The starting design was a 115-residue nanobody directed at a bacterial EVE domain-containing protein. In the model, it lay across a helix near the target's C-terminus and the neighboring strands, touching them with all three CDR loops and part of its framework.

Target sequence: MKTWLKLVGSQKAPLTEAPWHGSYTEERIGFRKASRPSIQAGDHLFLYAPGGSRRIFALAEALGHPEIDPNYNQNEHGSCRWQLSVRYIMNLPVASGILIDDILCGERDLTLSVRQASHVALLAGESRLAYSKLQEKCSA

Starting nanobody: QVQLQESGGGLVQAGGSLRLSCAASGSIPDNFIMTWYRQAPGKQREWVATMKNKDRPVYASSVEGRFTLSRDNAKNTVYLQMNSLKPEDTAVYYCNLVDYLGSYWGQGTQVTVSS

Here is the predicted structure of the unmutated complex.
């Protein structure tokens, strides 16, 4: 099992509709990459709102492999080539999330790694911190 | 490395009760998340209830007030007490455990509620 930091939304269109009250729903997450993301069923994805927010606000599990969206249109702004079915495990409003700075484990500067990526494989230390700190936020 | 064993399913009349158990074996971090799902034939899997290590349980609206999660930390076991059962509660019930290392599923236990 791998753990990923998945960038979702943008500074202009943050993810606002993820369930956060303990409702566990299956959703689809889009990827714009030309190549198929290497995410596998059972992988964990921490959802990260980039830009000014800089917050990790959800943990999801991949329910399968990314599949081509039959409605993909390369000429349409914001269209995602790949769709991944997930279930949410932990979910908060974006503003209630943990800062990406809170999961730095001393092995690299993750804040540099996310500048040019749609998703980043997390190191074991980063994953442990993200899991623990997100769970503390969910455990008000 | 974590293995889950569900038990306690069976046949019961409407209005009856069952207690499901989900026992976890192996090494489990203290901050695990335990969730029950159910799936009826031909339907999507439905979330039922979640217990985080230090939180009060949360429930789906369809079962709130009738189902109760509890845990026995000494046995690494979570219980789902199901009261006032209805025919629409008929499903295979799965337990799921999540920690920072992975997500683990039991094989499920059948619950059948006859009218």
């Amino acid at each position: 099992m791998k753990t990923w930091l998945k960038l979702v939304g943008s500074q202009k269109a943050p993810l606002t509709e993820a369930p956060w009250h303990g409702s566990y729903t299956e959703e689809r997450i889009g990827f714009r990459k030309a190549s198929r993301p290497s995410i596998q069923a059972g992988d964990h994805l921490f959802l990260y709102a980039p830009g000014g927010s800089r917050r990790i606000f959800a943990l999801a599990e991949a329910l399968g492999h990314p599949e081509i969206d039959p409605n993909y249109n390369q000429n349409e702004h914001g269209s995602c080539r790949w769709q991944l079915s997930v279930r949410y495990i932990m979910n908060l409003p974006v503003a209630s999330g943990i800062l990406i700075d809170d999961i730095l484990c001393g092995e690299r500067d993750l804040t540099l790694s996310v500048r040019q990526a749609s998703h980043v494989a997390l190191l074991a230390g980063e994953s442990r911190l993200a899991y623990s700190k997100l769970q503390e936020k969910c455990s008000a | 490395q974590v293995q889950l064993q569900e038990s306690g399913g069976g046949l019961v009349q409407a209005g009856g009760s069952l207690r499901l158990s989900c026992a976890a074996s192996g090494s489990i971090p203290d901050n695990f998340i335990m969730t029950w799902y159910r799936q009826a034939p031909g339907k999507q899997r439905e979330w039922v209830a979640t217990m985080k290590n230090k939180d009060r349980p949360v429930y789906a609206s369809s079962v709130e007030g009738r189902f109760t999660l509890s845990r026995d930390n000494a046995k690494n076991t979570v219980y789902l007490q199901m009261n006032s059962l209805k025919p629409e509660d008929t499903a295979v019930y799965y337990c799921n455990l999540v920690d920072y290392l992975g997500s683990y599923w039991g094989q499920g236990t059948q619950v059948t509620v006859s009218s």

Residues are numbered sequentially along each chain, without an antibody numbering scheme. All structures and binding effects described here were computed, not measured.

The binder's Asn31, Ile33, Val98 and Tyr100 gathered around Tyr131 on the target helix. Its Tyr37, Asn96 and Ser103 hydrogen-bonded to Arg87 on a target strand, while its Trp47 and Thr50 rested against the target's Tyr24. Each new design was made from the best one so far, called the template, and compared with it.

## Design 1: N96A

Modeling suggested that, upon N96A, the binder lost much of its affinity for the target. Asn96, in CDR3, had hydrogen-bonded to the target's Arg87. Alanine has no side-chain group that can accept that bond, which may explain why the variant had no reliable binding pose.

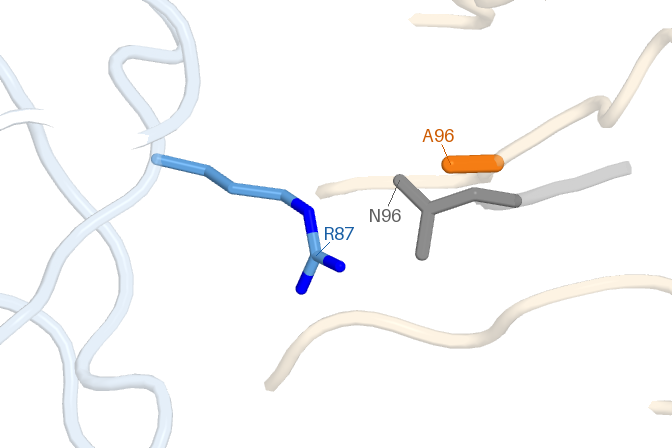
N96A beside the target's Arg87, with the old side chain in gray, the new one in orange and target residues in blue. Only one of the repeated predictions is pictured each time, with dashes for its possible hydrogen bonds; the discussion ignores those that don't recur across predictions.

## Design 2: V98M+L101I

V98M+L101I in CDR3 was expected to lower affinity sharply. Val98 had packed against the target's Ile89 and made a backbone hydrogen bond to Tyr131, whereas Leu101 only grazed the target's Met1. The variant could not be placed with confidence. A long methionine might fit poorly where compact valine sat, but neither mutation was tested alone.

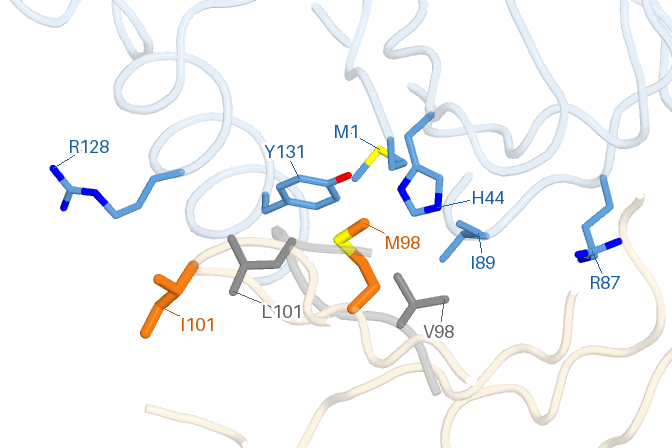
V98M+L101I with target residues including Met1, Ile89 and Tyr131.

## Design 3: F32V+L101F

Given F32V+L101F, the variant was expected to fall far short of the template in binding, and no dependable pose emerged. Phe32 in CDR1 had only brushed the target's Tyr131 and Gln135, and Leu101 was similarly peripheral. Such light contacts did not explain the loss.

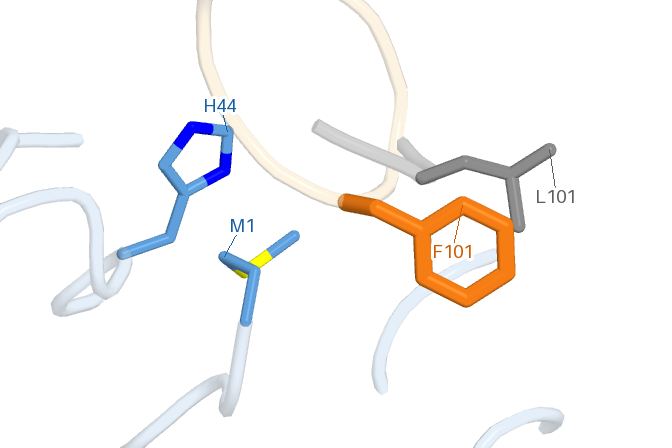
L101F, overlaid on the template's pose, near the target's Met1 and His44.

## Design 4: L101F

With the template as the baseline, L101F alone greatly lowered predicted affinity, again leaving the pose uncertain. It was therefore enough to cause a large loss without F32V. Leucine's faint contact with the target's Met1 offered no explanation, though a bulkier ring might have disturbed the shape of CDR3.

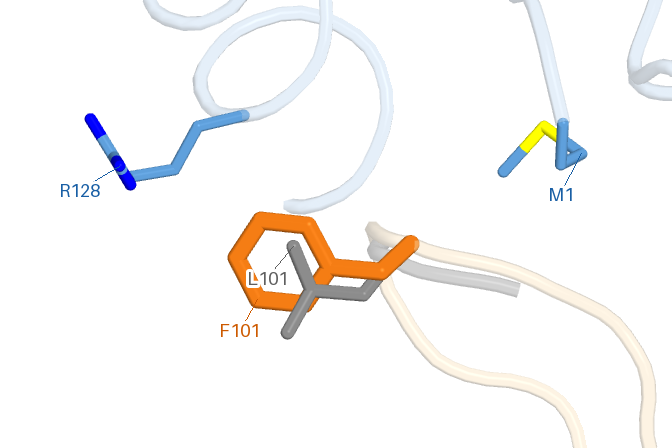
L101F, overlaid on the template's pose, near the target's Met1 and Arg128.

## Design 5: Y100H

Modeling suggested that Y100H cost the binder a great deal of affinity. Tyr100, in CDR3, had packed against Arg128 and Tyr131 on the target helix. Histidine's ring is smaller and more polar, and probably covered these side chains less well. The model found no convincing placement.

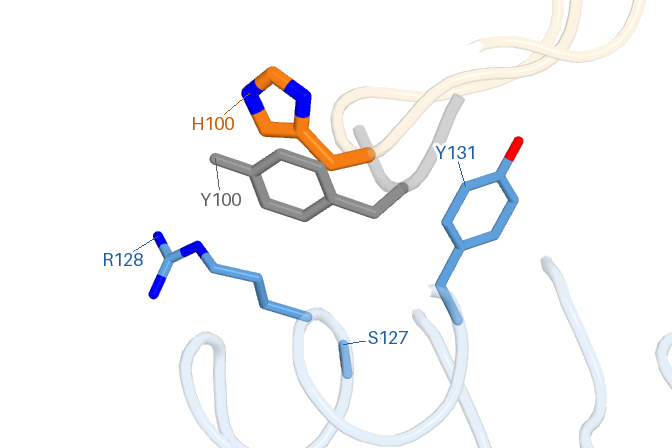
Y100H, overlaid on the template's pose, with the target's Ser127, Arg128 and Tyr131.

## Design 6: Y100L+S103Q

Y100L+S103Q was expected to weaken binding severely and gave no trustworthy pose. Leucine removed the flat ring that had lain against the target's Arg128 and Tyr131. Glutamine lengthened a CDR3 side chain whose short hydroxyl had hydrogen-bonded to the target's Glu61 and Arg87. Either could have been responsible.

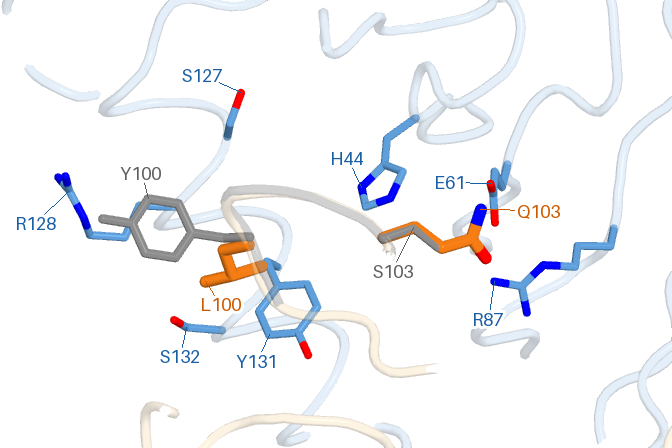
Y100L+S103Q, overlaid on the template's pose, with target residues including Glu61, Arg87, Arg128 and Tyr131.

## Design 7: K52F

Given K52F, the variant was expected to surpass the template in binding by a wide margin. Lys52, in CDR2, had made only glancing contact with the target's Tyr24 and Cys138. Phenylalanine packed against the target's Trp20, Gln135 and Cys138, suggesting that this largely nonpolar patch suited a ring better than a flexible, charged chain.

Nearby, the binder's Ile33 and Asn53 gained backbone hydrogen bonds to the target's Tyr131 and Gln135, respectively, and its Arg56 settled against the target's Ser139. The binder's Asn31 lost one hydrogen bond to Gln135. K52F was carried forward in the new template.

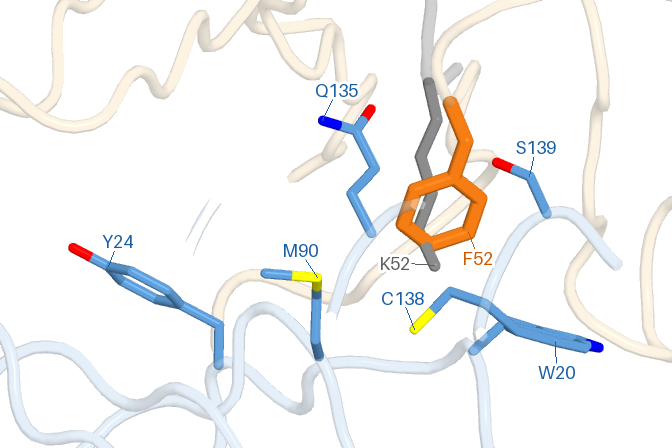
K52F among target residues including Trp20, Tyr24, Gln135 and Cys138.

## Design 8: D99S+S103D

Against the new template, D99S+S103D in CDR3 lowered predicted affinity steeply, with no reliable pose. Asp99 had scarcely met the target's His44 and Tyr131, while Ser103 had bonded to both Glu61 and Arg87. Aspartate at 103 could attract that arginine but repel the glutamate, although its effect could not be separated from that of D99S.

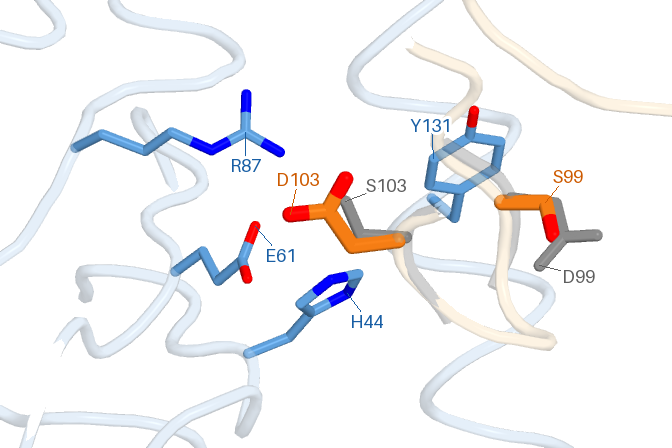
D99S+S103D, overlaid on the template's pose, with the target's His44, Glu61, Arg87 and Tyr131.

## Design 9: F52E

Modeling suggested that, upon F52E, the binder lost much of its affinity. The ring's packing on the target's Trp20, Gln135 and Cys138 gave way to faint contacts with His21, Cys138 and Ser139. The binder's Ile33 and Asn53 also lost interactions with Gln135, and its Arg56 left Ser139. A negative charge apparently could not replace the nonpolar surface.

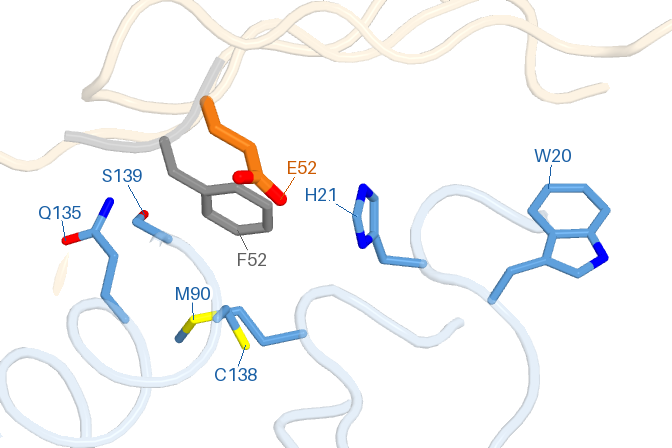
F52E with target residues including Trp20, His21, Cys138 and Ser139.

## Design 10: I33W+F52E

I33W+F52E was expected to reduce affinity drastically, and the variant had no credible pose. Ile33, in CDR1, had nestled against the target's Met90, Tyr131 and Gln135. Tryptophan may have crowded that space, but F52E had already caused a large predicted loss alone, so the result said little about I33W.

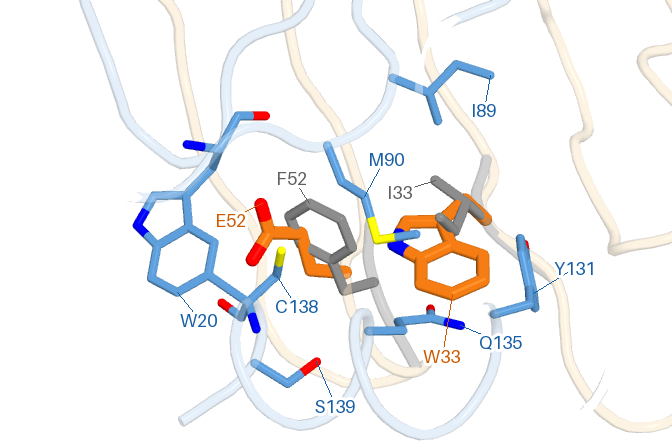
I33W+F52E, overlaid on the template's pose, with target residues including Trp20, Met90, Tyr131 and Gln135.

## Design 11: N31L+L101R

Given N31L+L101R, the variant was expected to fall short of the template in binding. Asn31, in CDR1, had packed on the target's Tyr131 and made a backbone hydrogen bond to Gln135, whereas leucine packed on Ser132 instead. Arg101 skimmed the target's Met1 just as leucine had. The binder's Ile33 and Val98 both lost their backbone bonds to Tyr131, suggesting a looser hold on the helix, though neither mutation could be singled out.

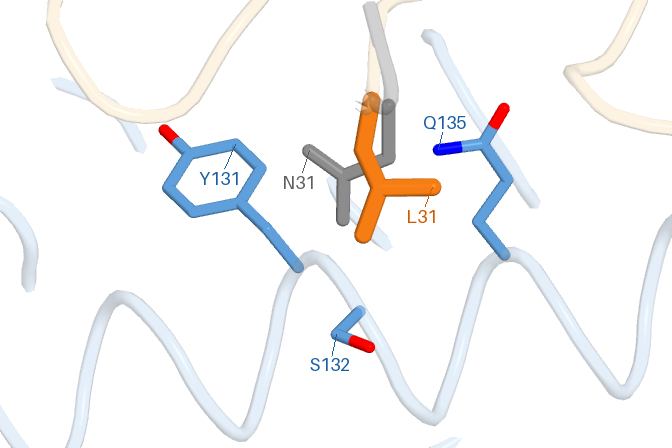
N31L beside the target's Tyr131, Ser132 and Gln135.

## Design 12: I33P

Relative to the template, I33P greatly lowered predicted affinity and left the placement unresolved. Besides packing on the target's Met90, Tyr131 and Gln135, Ile33 had made a backbone hydrogen bond to Tyr131. Proline lacks an amide hydrogen and restricts the backbone, so it may have disrupted both the packing and the shape of CDR1.

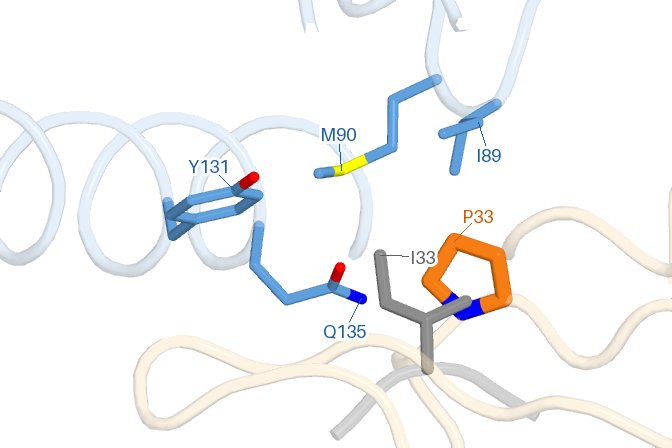
I33P with the target's Ile89, Met90, Tyr131 and Gln135.

## Design 13: N96R

Modeling suggested that N96R caused a large drop in affinity. Arginine traded asparagine's hydrogen bond to the target's Arg87 for a salt bridge with Glu61 and packing on Ile89. The binder's Tyr37 and Ser103 also lost their bonds to Arg87, and its Arg45 ended up near that like charge. The new salt bridge seemingly could not repay the broken network. Together with N96A, this pointed to a need for a compact hydrogen-bond acceptor here.

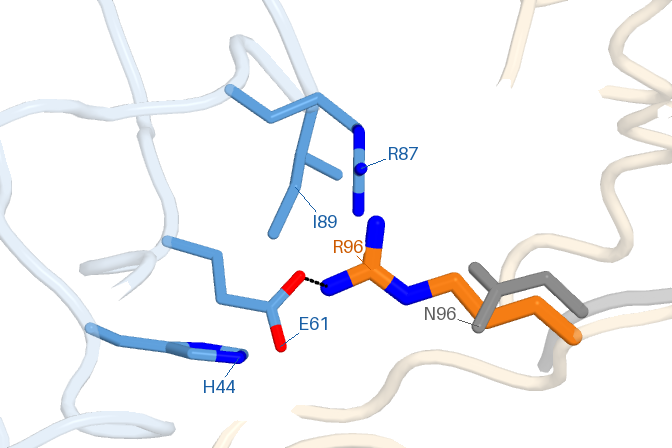
N96R with the target's His44, Glu61, Arg87 and Ile89.

## Design 14: Y100N

Y100N was expected to lower affinity heavily, and no dependable pose was found. A small polar amide offers little of the surface that tyrosine had laid against the target's Arg128 and Tyr131. As with histidine, shrinking this side chain appeared costly.

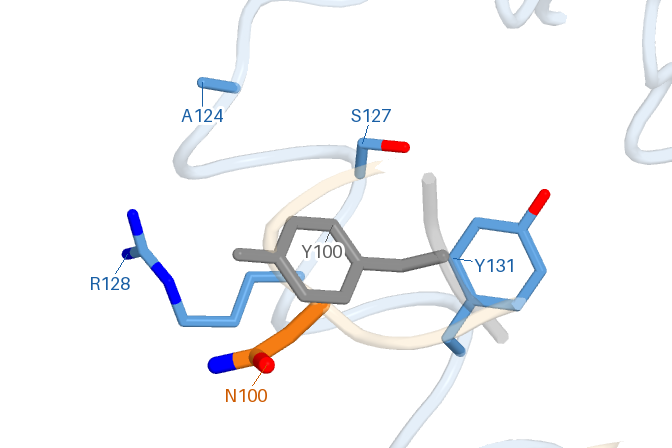
Y100N, overlaid on the template's pose, with the target's Ala124, Ser127, Arg128 and Tyr131.

## Design 15: F52T

Given F52T, the variant was expected to bind far more weakly than the template. Threonine lost the ring's packing on the target's Trp20, Gln135 and Cys138 and only grazed Ser139. The binder's Asn31, Ile33 and Asn53 all lost backbone hydrogen bonds to the helix. Since threonine is neutral, missing nonpolar bulk seemed a better explanation than charge alone for the results at position 52.

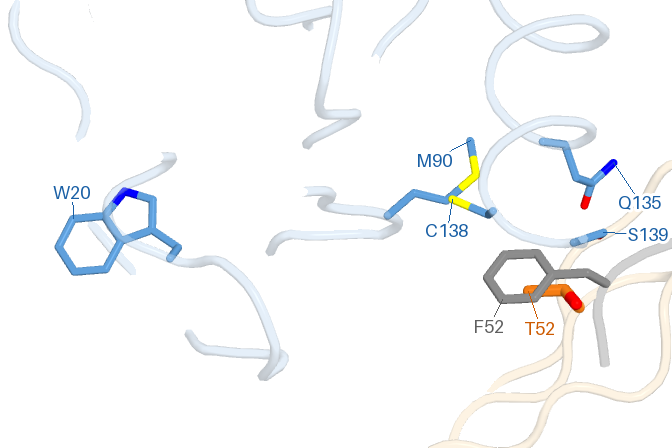
F52T with target residues including Trp20, Gln135, Cys138 and Ser139.

## Design 16: N31D+Y100W

With the template as the baseline, N31D+Y100W raised predicted affinity. Tryptophan kept tyrosine's packing on the target's Arg128 and Tyr131 and extended it to Ala124, plausibly through its larger ring system. Aspartate, similar in shape to asparagine, kept the contacts at position 31 and added a backbone hydrogen bond to Tyr131.

Elsewhere, the binder's Asn53 gained a backbone bond to the target's Ser139 and its Trp105 packed on Arg87, while its Ile33 lost the backbone bond to Tyr131. The credit could not be divided between the mutations, and both joined K52F in the template.

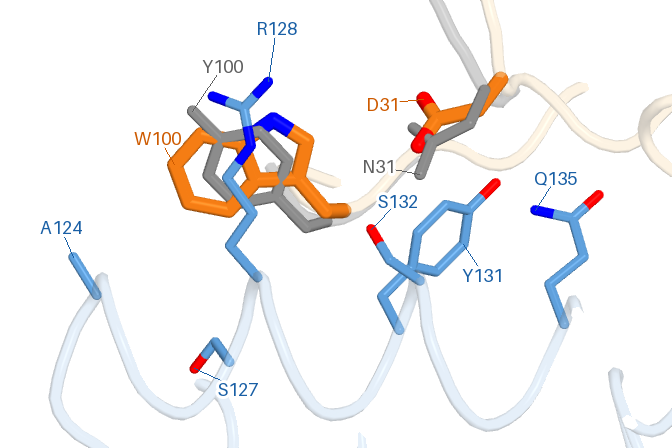
N31D+Y100W with target residues including Ala124, Arg128, Tyr131 and Gln135.

## Design 17: I33F+N53S

Modeling suggested that, upon I33F+N53S, the binder lost a great deal of affinity. Phenylalanine touched the same target residues as isoleucine: Ile89, Met90, Tyr131 and Gln135. In CDR2, serine kept asparagine's backbone bond to Gln135 and added another hydrogen bond there, but lost the packing on Gln135 and the backbone bond to Ser139. The binder's Phe52 gained contact with Ser139. These modest shifts did not readily explain so large a loss.

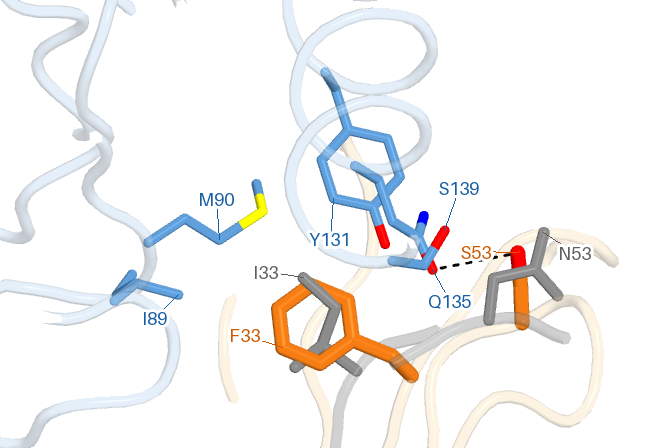
I33F+N53S with the target's Ile89, Met90, Tyr131, Gln135 and Ser139.

## What the predictions favored

The best design was design 16, carrying N31D+K52F+Y100W. It had a confidently modeled interface and was predicted to bind far better than the starting nanobody.

Final nanobody: QVQLQESGGGLVQAGGSLRLSCAASGSIPDDFIMTWYRQAPGKQREWVATMFNKDRPVYASSVEGRFTLSRDNAKNTVYLQMNSLKPEDTAVYYCNLVDWLGSYWGQGTQVTVSS

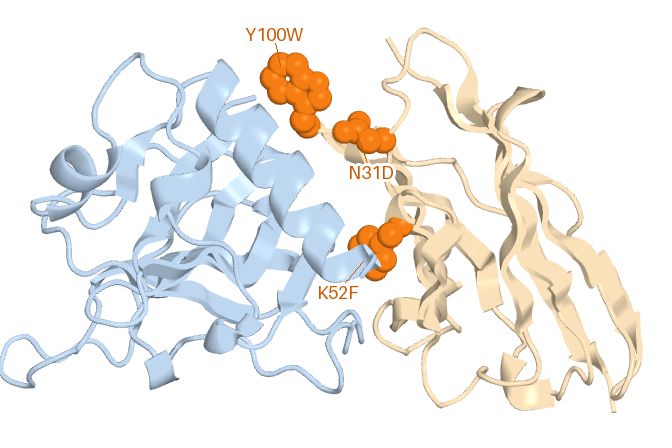
The final complex, with the target in pale blue, the binder in pale orange and side chains that differ from the start as orange spheres.

Along the target helix, the predictions favored large aromatic side chains at two binder positions: phenylalanine at 52, finally resting on the target's Met90, Gln135 and Cys138, and tyrosine or tryptophan at 100, covering Arg128 and Tyr131. Between them, the best design kept branched, nonpolar Ile33 and Val98 against the target's Ile89 and Tyr131. Small polar residues at binder positions 31 and 53 supplied backbone hydrogen bonds to the helix.

On the strands, the predictions favored neutral hydrogen-bonding partners for the target's Arg87: the binder's Tyr37, Asn96 and Ser103, the last also reaching Glu61. Framework residues Trp105 and Trp47 added packing on the target's Arg87 and Tyr24, respectively.

The predictions argued against charged or small polar residues at binder position 52, smaller side chains at 100, alanine or arginine at 96, and proline at 33. They also disfavored phenylalanine at 101, a reminder that a position with little target contact may still be sensitive to mutation.